The target is a cystatin domain-containing protein, possibly a single domain of it, and the binder is a nanobody.

Target sequence: MMVGGWKIADIGACELPQKIAAGFKEAFNGMVGAKYIPVLYCGYQIVRGTNHAVICKLTQEGNNEMEHIAKVILSEDLDGKFQIIKIEIIL

Starting nanobody: EVQLVESGGGLVQPGRSLTLSCAASGFTFSSGSVGWYRQAPGKQRELVAAIIIGVFIYADSVKGRFTISRDNAKNSIYLQMNSLRPEDTALYYCARNDEGTIDVEPAVWGQGTQVTVSS

Computed backbone of the complex, before any changes:
Amino acid sequence: MMVGGWKIADIGACELPQKIAAGFKEAFNGMVGAKYIPVLYCGYQIVRGTNHAVICKLTQEGNNEMEHIAKVILSEDLDGKFQIIKIEIIL
Amino acid sequence: EVQLVESGGGLVQPGRSLTLSCAASGFTFSSGSVGWYRQAPGKQRELVAAIIIGVFIYADSVKGRFTISRDNAKNSIYLQMNSLRPEDTALYYCARNDEGTIDVEPAVWGQGTQVTVSS
Repeated sequence: MMVGGWKIADIGACELPQKIAAGFKEAFNGMVGAKYIPVLYCGYQIVRGTNHAVICKLTQEGNNEMEHIAKVILSEDLDGKFQIIKIEIIL
Repeated sequence: EVQLVESGGGLVQPGRSLTLSCAASGFTFSSGSVGWYRQAPGKQRELVAAIIIGVFIYADSVKGRFTISRDNAKNSIYLQMNSLRPEDTALYYCARNDEGTIDVEPAVWGQGTQVTVSS
């Protein structure tokens, strides 16, 4: 199956679409030890379902000085279930 | 020639402990990204624990029971598994990840070490 190219999302300043915010929370609900704050919805890629690119702030619980900005790729399957595919530290 | 060798698995009773080891050759585990994964029969592989540039992340199902650690002098990572449950039964893998990155499906991982928890 041919995978589509990445597309930039049509978002407003400082806006995070509700579906993306909820899906991000769902995907990270099974991961603990750090705080994850979604900040920016960047874009999506049509595959069998949809992959989403989200920038987040990642902070170690109990150590506010250990934090990063990360790009997270989430998969959304055909049933709308979100899962983490990749976490990439940017900063 | 990159190699990852997991060891330390076995058959144990519920409530017992095991320590898994993963030794790497052909590359250096960076200060960035290391991870342990597991796959139970008929299930998808899942990330169990990771260190990503100083931040420790665990699957909620193992919080408080499993601890990831790293020994850079031995180019090795470890998974201390306490209070083991039957649902922890799986083939456990370590994996090579690009610096600063954790993939759920990394391109390179070892053969795995089997952990079986049963009465």

Residues are numbered sequentially along each chain. The site spans several target strands and the Gly30 to Gly33 loop. The binder's CDR3 pairs with the target backbone at Ile85, Ile87 and Ile89, while CDR2 and nearby framework residues reach from that loop to target Gln60, Met66 and His68. Every structure and outcome described here is computed, not measured.

## Trial 1: Both loops

I53N, F56M and V104P replace three residues whose backbones hydrogen-bond to the target, at His68, Gln60 and Ile85 respectively. The variant is far inferior to the starting design by the score, and no reliable pose emerges. Proline lacks the amide hydrogen used in strand pairing and may disrupt CDR3, though its effect is not isolated.

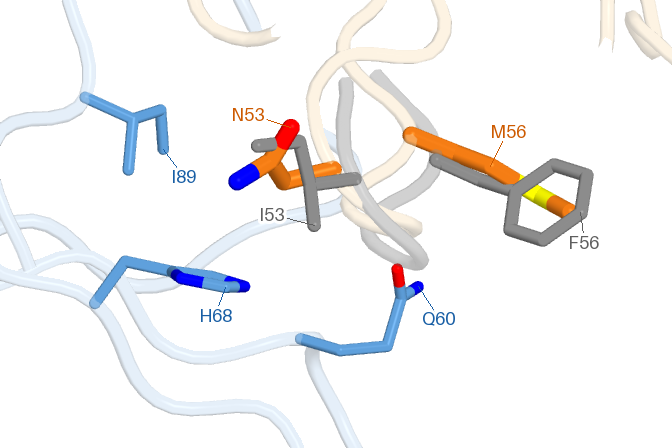
I53N and F56M, with old side chains in gray, new ones in orange, and target Gln60, His68 and Ile89 in blue. These views use one predicted model apiece and draw its polar contacts as dashes; the description keeps to bonds found in a majority of the models.

## Trial 2: Position 55

V55A trims a side chain resting against target Leu58, Gln60 and Met66. Predicted affinity is about the same, and the starting design stays. The binder shifts, bringing Ala55 to target Gly33 and Ala34. New hydrogen bonds to target Asn29, Gly30 and Val32 may offset contacts lost at Met31, His68 and Ile89.

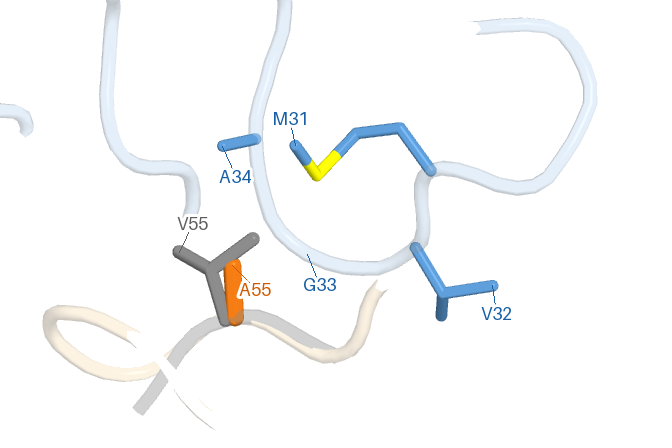
V55A near target Gly33 and Ala34, with the old binder laid onto the new pose.

## Trial 3: Position 103

D103F replaces an aspartate that only grazes target Ile85 and Lys86. The calculation disfavors it and cannot place the binder with confidence. The old contacts are too slight to explain why.

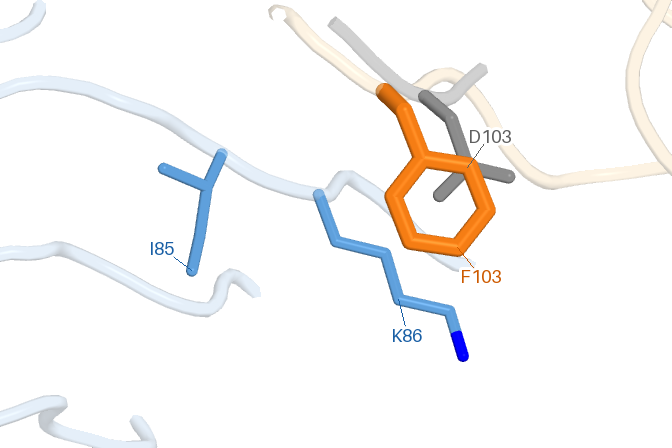
D103F beside target Ile85 and Lys86.

## Trial 4: Positions 52, 54 and 101

I52L, G54V and T101E come together. Binder Ile52 lies against target Ile87 and Ile89, Gly54 brushes Gln60 and Met66, and Thr101 meets Lys86. The variant is predicted to bind more weakly. Its pose is uncertain, so crowding at binder position 54 is only one possible cause.

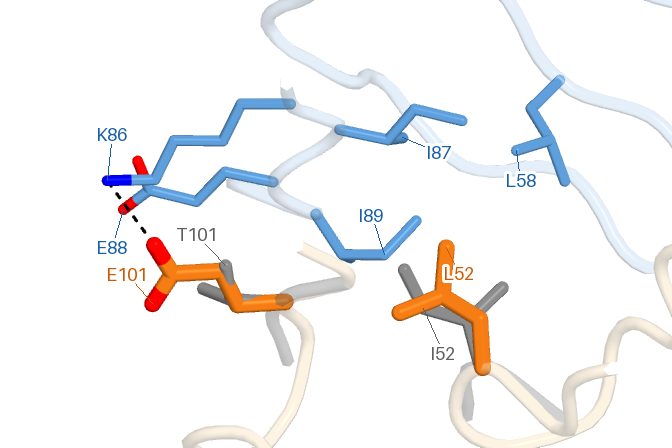
I52L and T101E with target Leu58 and Lys86 to Ile89.

## Trial 5: Position 104

V104M lengthens a residue that contacts target Ile85 and pairs with its backbone. The modelled interface improves, and this becomes the running best. Methionine keeps both interactions and also reaches target Ile84, suggesting that a longer, flexible side chain covers more of this hydrophobic stretch.

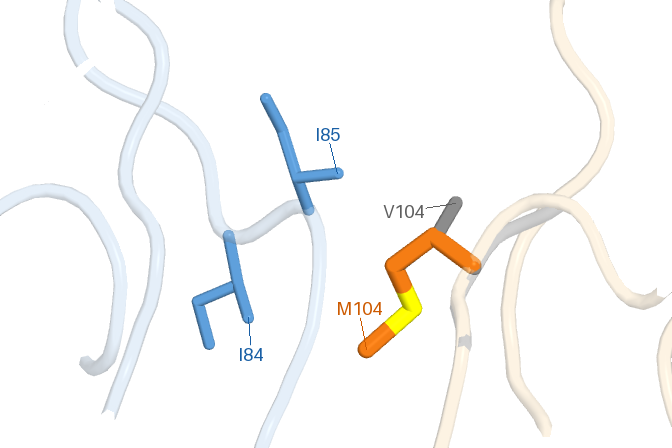
V104M with target Ile84 and Ile85.

## Trial 6: Positions 52, 54 and 103

I52D changes a residue touching target Ile89, while G54F and D103Y change residues that skim target Gln60 and Met66, and Ile85 and Lys86, respectively. Predicted affinity is far lower, with no dependable pose. A charge against hydrophobic surface and a ring in place of glycine are both plausible liabilities.

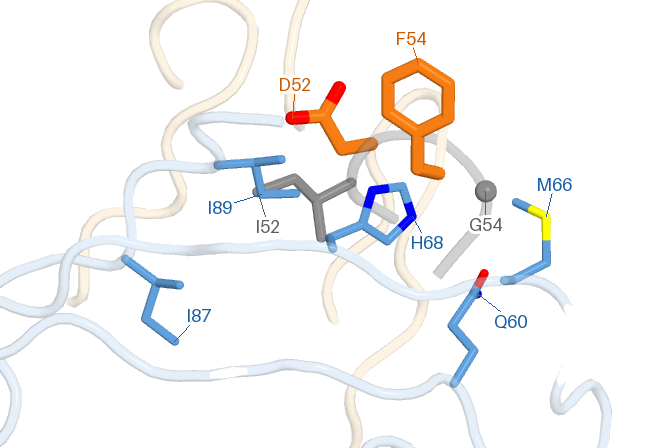
G54F and I52D with target Gln60, Met66, His68, Ile87 and Ile89.

## Trial 7: Positions 58, 59 and 103

Y58I and A59Y accompany D103K. Binder Tyr58 shares a backbone hydrogen bond with target Val32, Ala59 lightly touches Gly30 and Val32, and Asp103 borders Ile85 and Lys86. The calculation strongly disfavors the set and leaves the pose unresolved. The substitutions may disturb the loop pairing or introduce repulsion from target Lys86.

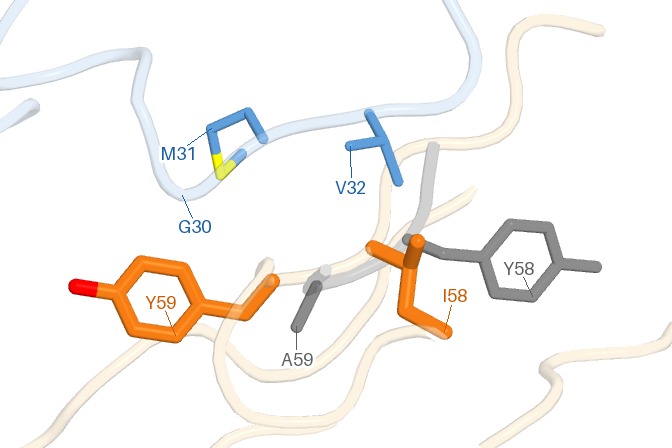
Y58I and A59Y beside target Gly30, Met31 and Val32.

## Trial 8: Position 56

F56I alters a residue that hydrogen-bonds through its backbone to target Gln60. The variant is comparable by the score and is not carried forward. Isoleucine keeps the bond, so the aromatic ring seems to contribute little.

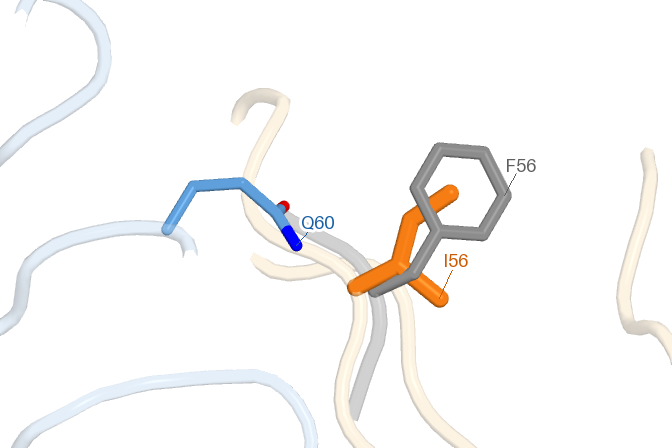
F56I beside target Gln60.

## Trial 9: Positions 56, 101 and 104

F56I returns with T101V and M104I. The old residues contact the target at Gln60, at Lys86, and at Ile84 and Ile85, respectively. The modelled interface deteriorates. Binder Val101 adds contact with target Glu88, but Ile104 does not reach Ile84, and binder Ile53 loses its hold on target His68. Those losses may outweigh the gains, though no single substitution can be blamed.

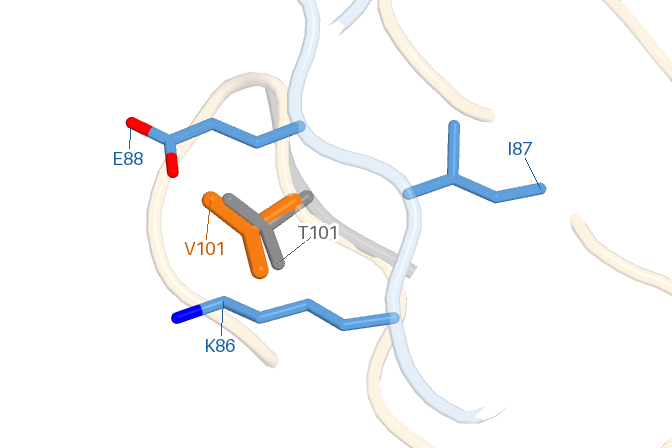
T101V with target Lys86, Ile87 and Glu88.

## Trial 10: Positions 52, 54 and 102

I52V, G54W and I102S affect, in turn, packing against target Ile89, a glancing contact with Gln60 and Met66, and a residue paired with the Ile87 backbone. Binding is predicted to be much weaker, and the binder has no trustworthy placement. Tryptophan may not fit, while the other two substitutions remove hydrophobic bulk.

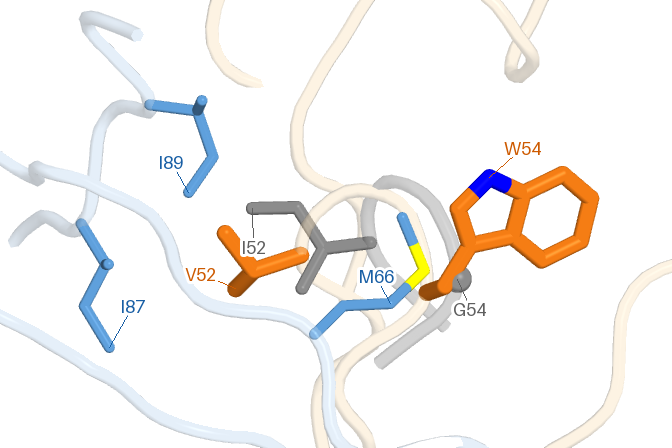
I52V and G54W with target Met66, Ile87 and Ile89.

## Trial 11: Position 102

I102L moves the side-chain branch of a residue whose backbone pairs with target Ile87. It is inferior by the score. Leucine keeps the bond and adds packing against that residue, so the contacts do not explain the result. Isoleucine's greater preference for strands may matter.

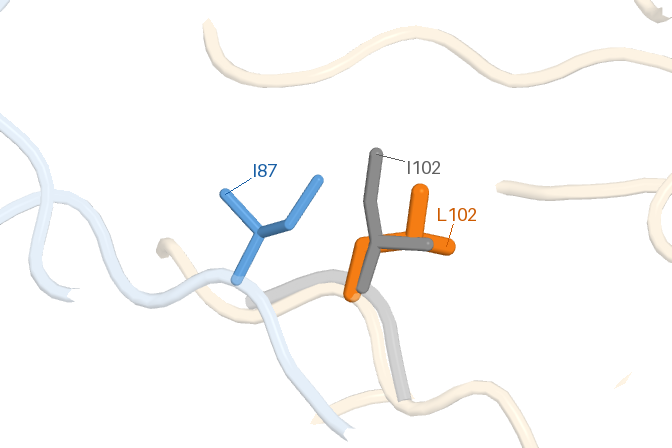
I102L beside target Ile87.

## Trial 12: Positions 54 to 56

G54Y, V55N and F56H rewrite a stretch facing target Gln60, within which binder Val55 also lies against target Leu58 and Met66. Predicted affinity falls sharply, and the pose is indeterminate. A polar residue on that largely hydrophobic patch, or bulk replacing glycine, could be responsible.

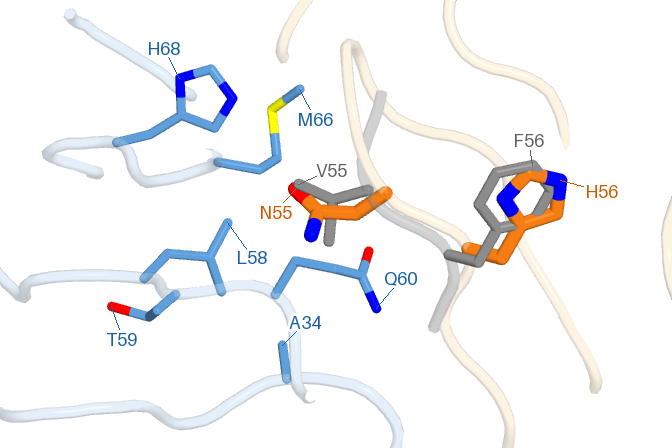
V55N and F56H near target Leu58, Gln60 and Met66, with the variant laid onto the earlier design's pose.

## Trial 13: Positions 54, 56 and 57

G54L, F56Y and I57F enlarge residues that respectively skim target Gln60 and Met66, bond to Gln60, and rest on Met31. The result is far inferior by the score. No credible pose is found, but the added volume may be more than this face of CDR2 can accommodate.

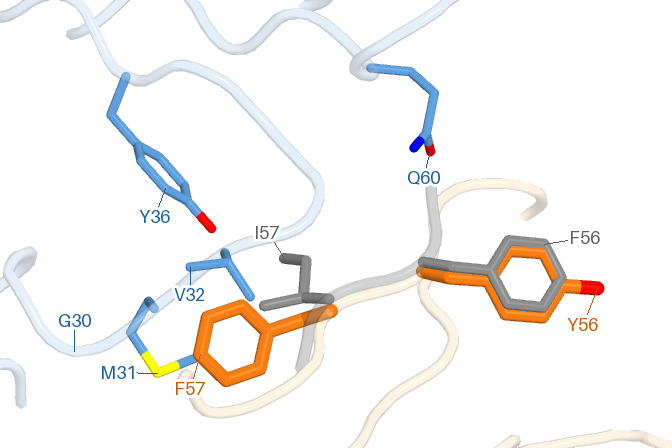
I57F and F56Y near target Met31, Tyr36 and Gln60, with the variant laid onto the earlier design's pose.

## Trial 14: Position 53

I53R replaces an isoleucine that sits against target His68 and Ile89, with a backbone hydrogen bond to the histidine. The variant is predicted to bind more tightly, so I53R joins V104M in the running best. The contacts are unchanged and leave the gain unexplained. Arginine's long aliphatic stem may preserve packing while its charged tip suits the solvent.

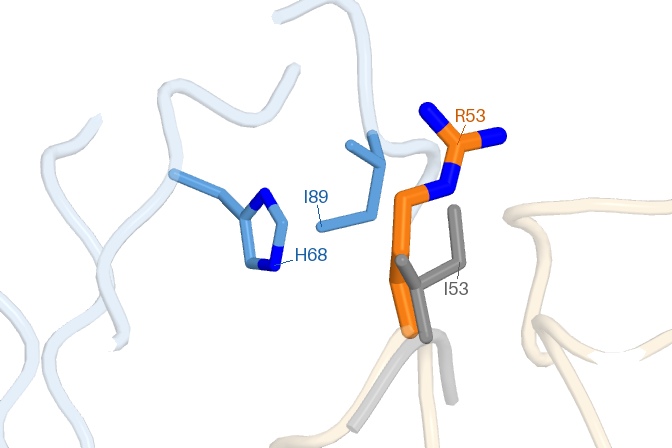
I53R with target His68 and Ile89.

## Trial 15: Position 57

I57Q puts an amide where isoleucine meets target Met31. Predicted affinity is lower. Glutamine keeps that contact and hydrogen-bonds to target Tyr36, and binder Val55 gains target Ala34, but binder Leu47 parts from Met31. In this setting, the new bond may not repay the lost packing and the cost of desolvating an amide.

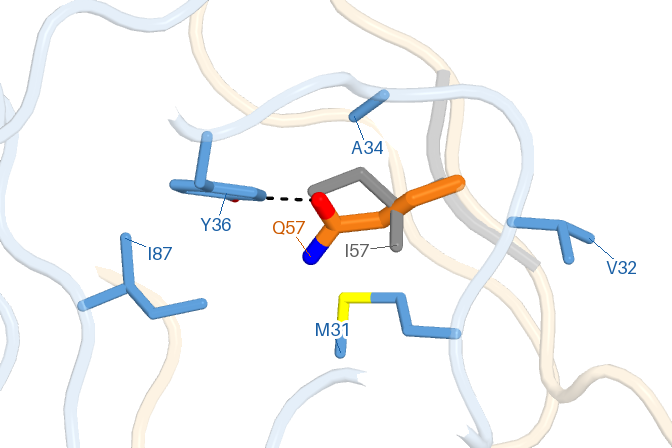
I57Q with target Met31, Ala34 and Tyr36.

## Trial 16: Position 106

P106E replaces a CDR3 proline with no persistent target contact. The modelled interface deteriorates greatly. Glutamate finds no stable partner either. Binder Asp103 gains a salt bridge to target Lys86, but Met104 loses its packing against target Ile84 and Ile85, and Val55 leaves target Met66. Proline may help shape CDR3 in this background.

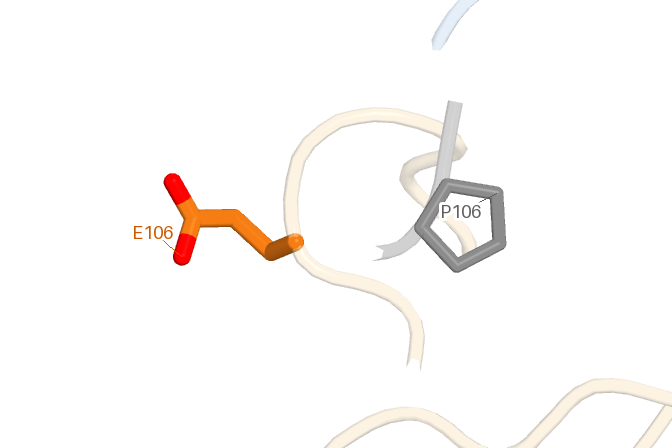
P106E, with the old binder laid onto the new pose and no target residue close enough to draw.

## Trial 17: Positions 57, 101 and 106

I57Q, T101V and P106E are combined. Binder Ile57 touches target Met31, Thr101 touches Lys86, and Pro106 has no regular partner. The calculation favors the set, and all three enter the running best.

Binder Gln57 contacts target Met31 and Ala34 and hydrogen-bonds to Tyr36. Binder Glu106 now forms a salt bridge with target Lys86, which Val101 only brushes, while Met104 loses target Ile84. Valine may free the lysine to pair with glutamate. Since I57Q and P106E are each disfavored alone, their value appears to depend on context.

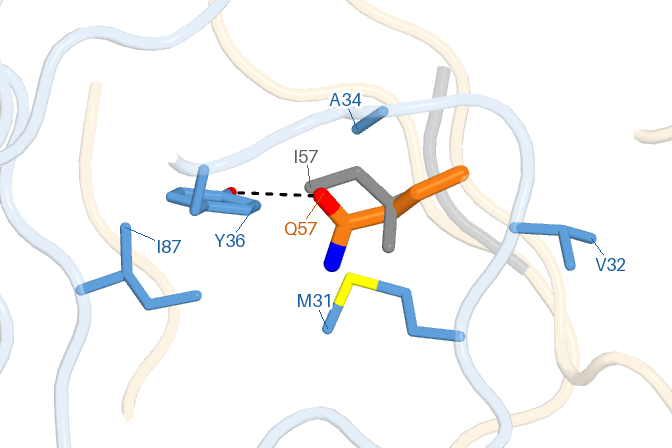
I57Q among target Met31, Val32, Ala34, Tyr36 and Ile87.

## Trial 18: Position 103

D103Y replaces an aspartate now lying against target Lys86. Predicted affinity is essentially unchanged, and the running best keeps aspartate. Tyrosine also contacts the lysine, but binder Glu106 loses its salt bridge and Gln57 loses target Ala34. Packing by the ring may compensate.

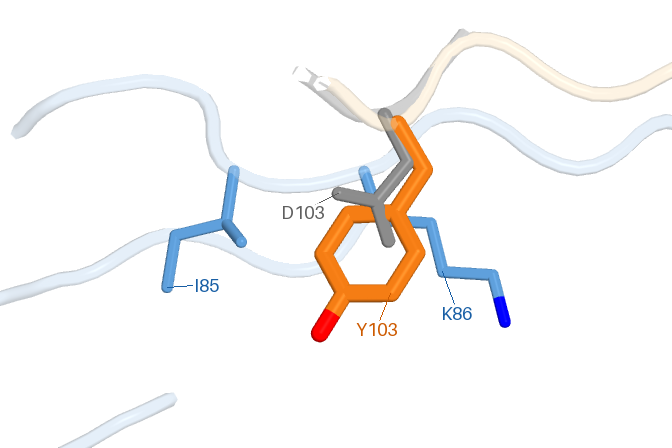
D103Y beside target Ile85 and Lys86.

## Trial 19: Positions 54, 56 and 57

G54D, F56I and Q57M change the glycine near target Gln60 and Met66, the phenylalanine bonded to Gln60, and the glutamine contacting Met31, Ala34 and Tyr36. The variant is predicted to bind far more weakly. Binder Asp54 hydrogen-bonds to target His68, while Arg53 loses its own bond there. Binder Met57 touches target Met31, Tyr36 and Ile87 without hydrogen bonding, and Val55 loses target Ala34 and Gln60. F56I alone is neutral in an earlier background, making the other two likelier causes.

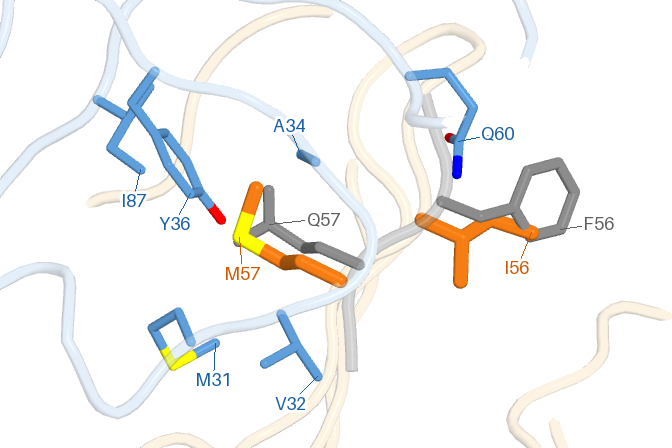
Q57M and F56I with target Met31, Ala34, Tyr36, Gln60 and Ile87.

## The final design and what the target wants

The best design comes from trial 17 and carries I53R, I57Q, T101V, V104M and P106E. It is far superior to the start by the score, and its interface is predicted with confidence.

Final sequence: EVQLVESGGGLVQPGRSLTLSCAASGFTFSSGSVGWYRQAPGKQRELVAAIIRGVFQYADSVKGRFTISRDNAKNSIYLQMNSLRPEDTALYYCARNDEGVIDMEEAVWGQGTQVTVSS

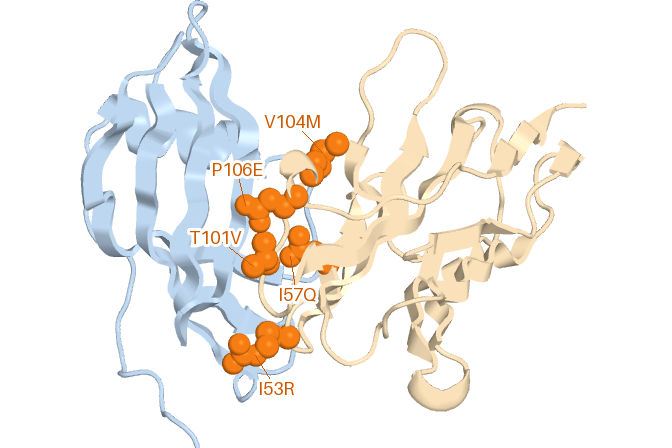
The final complex, with the target pale blue, the binder pale orange, and side chains that differ from the start as orange spheres.

The predictions favor a binder anchored by backbone pairing in two places: Gly100 and Ile102 with target Ile89 and Ile87, and Tyr58 and Asp60 with target Val32 and Gly30. Isoleucine is preferred to leucine at binder position 102. Hydrophobic Ile52 and Val55 cover target Ile89, Leu58 and Met66, although alanine at 55 is tolerated with a shifted pose. Arginine is favored over isoleucine at 53, and position 56 accepts phenylalanine or isoleucine.

Methionine is favored over valine at binder position 104, although its contact with target Ile84 does not persist. Binder Gln57 and Glu106 provide polar partners for target Tyr36 and Lys86, but are favored only when introduced together with Val101.

The calculations argue against phenylalanine at binder position 103, though tyrosine is tolerated in the final background. Every variant replacing binder Ile52 or Gly54 is also disfavored, so both are best retained, with the caveat that neither is changed alone.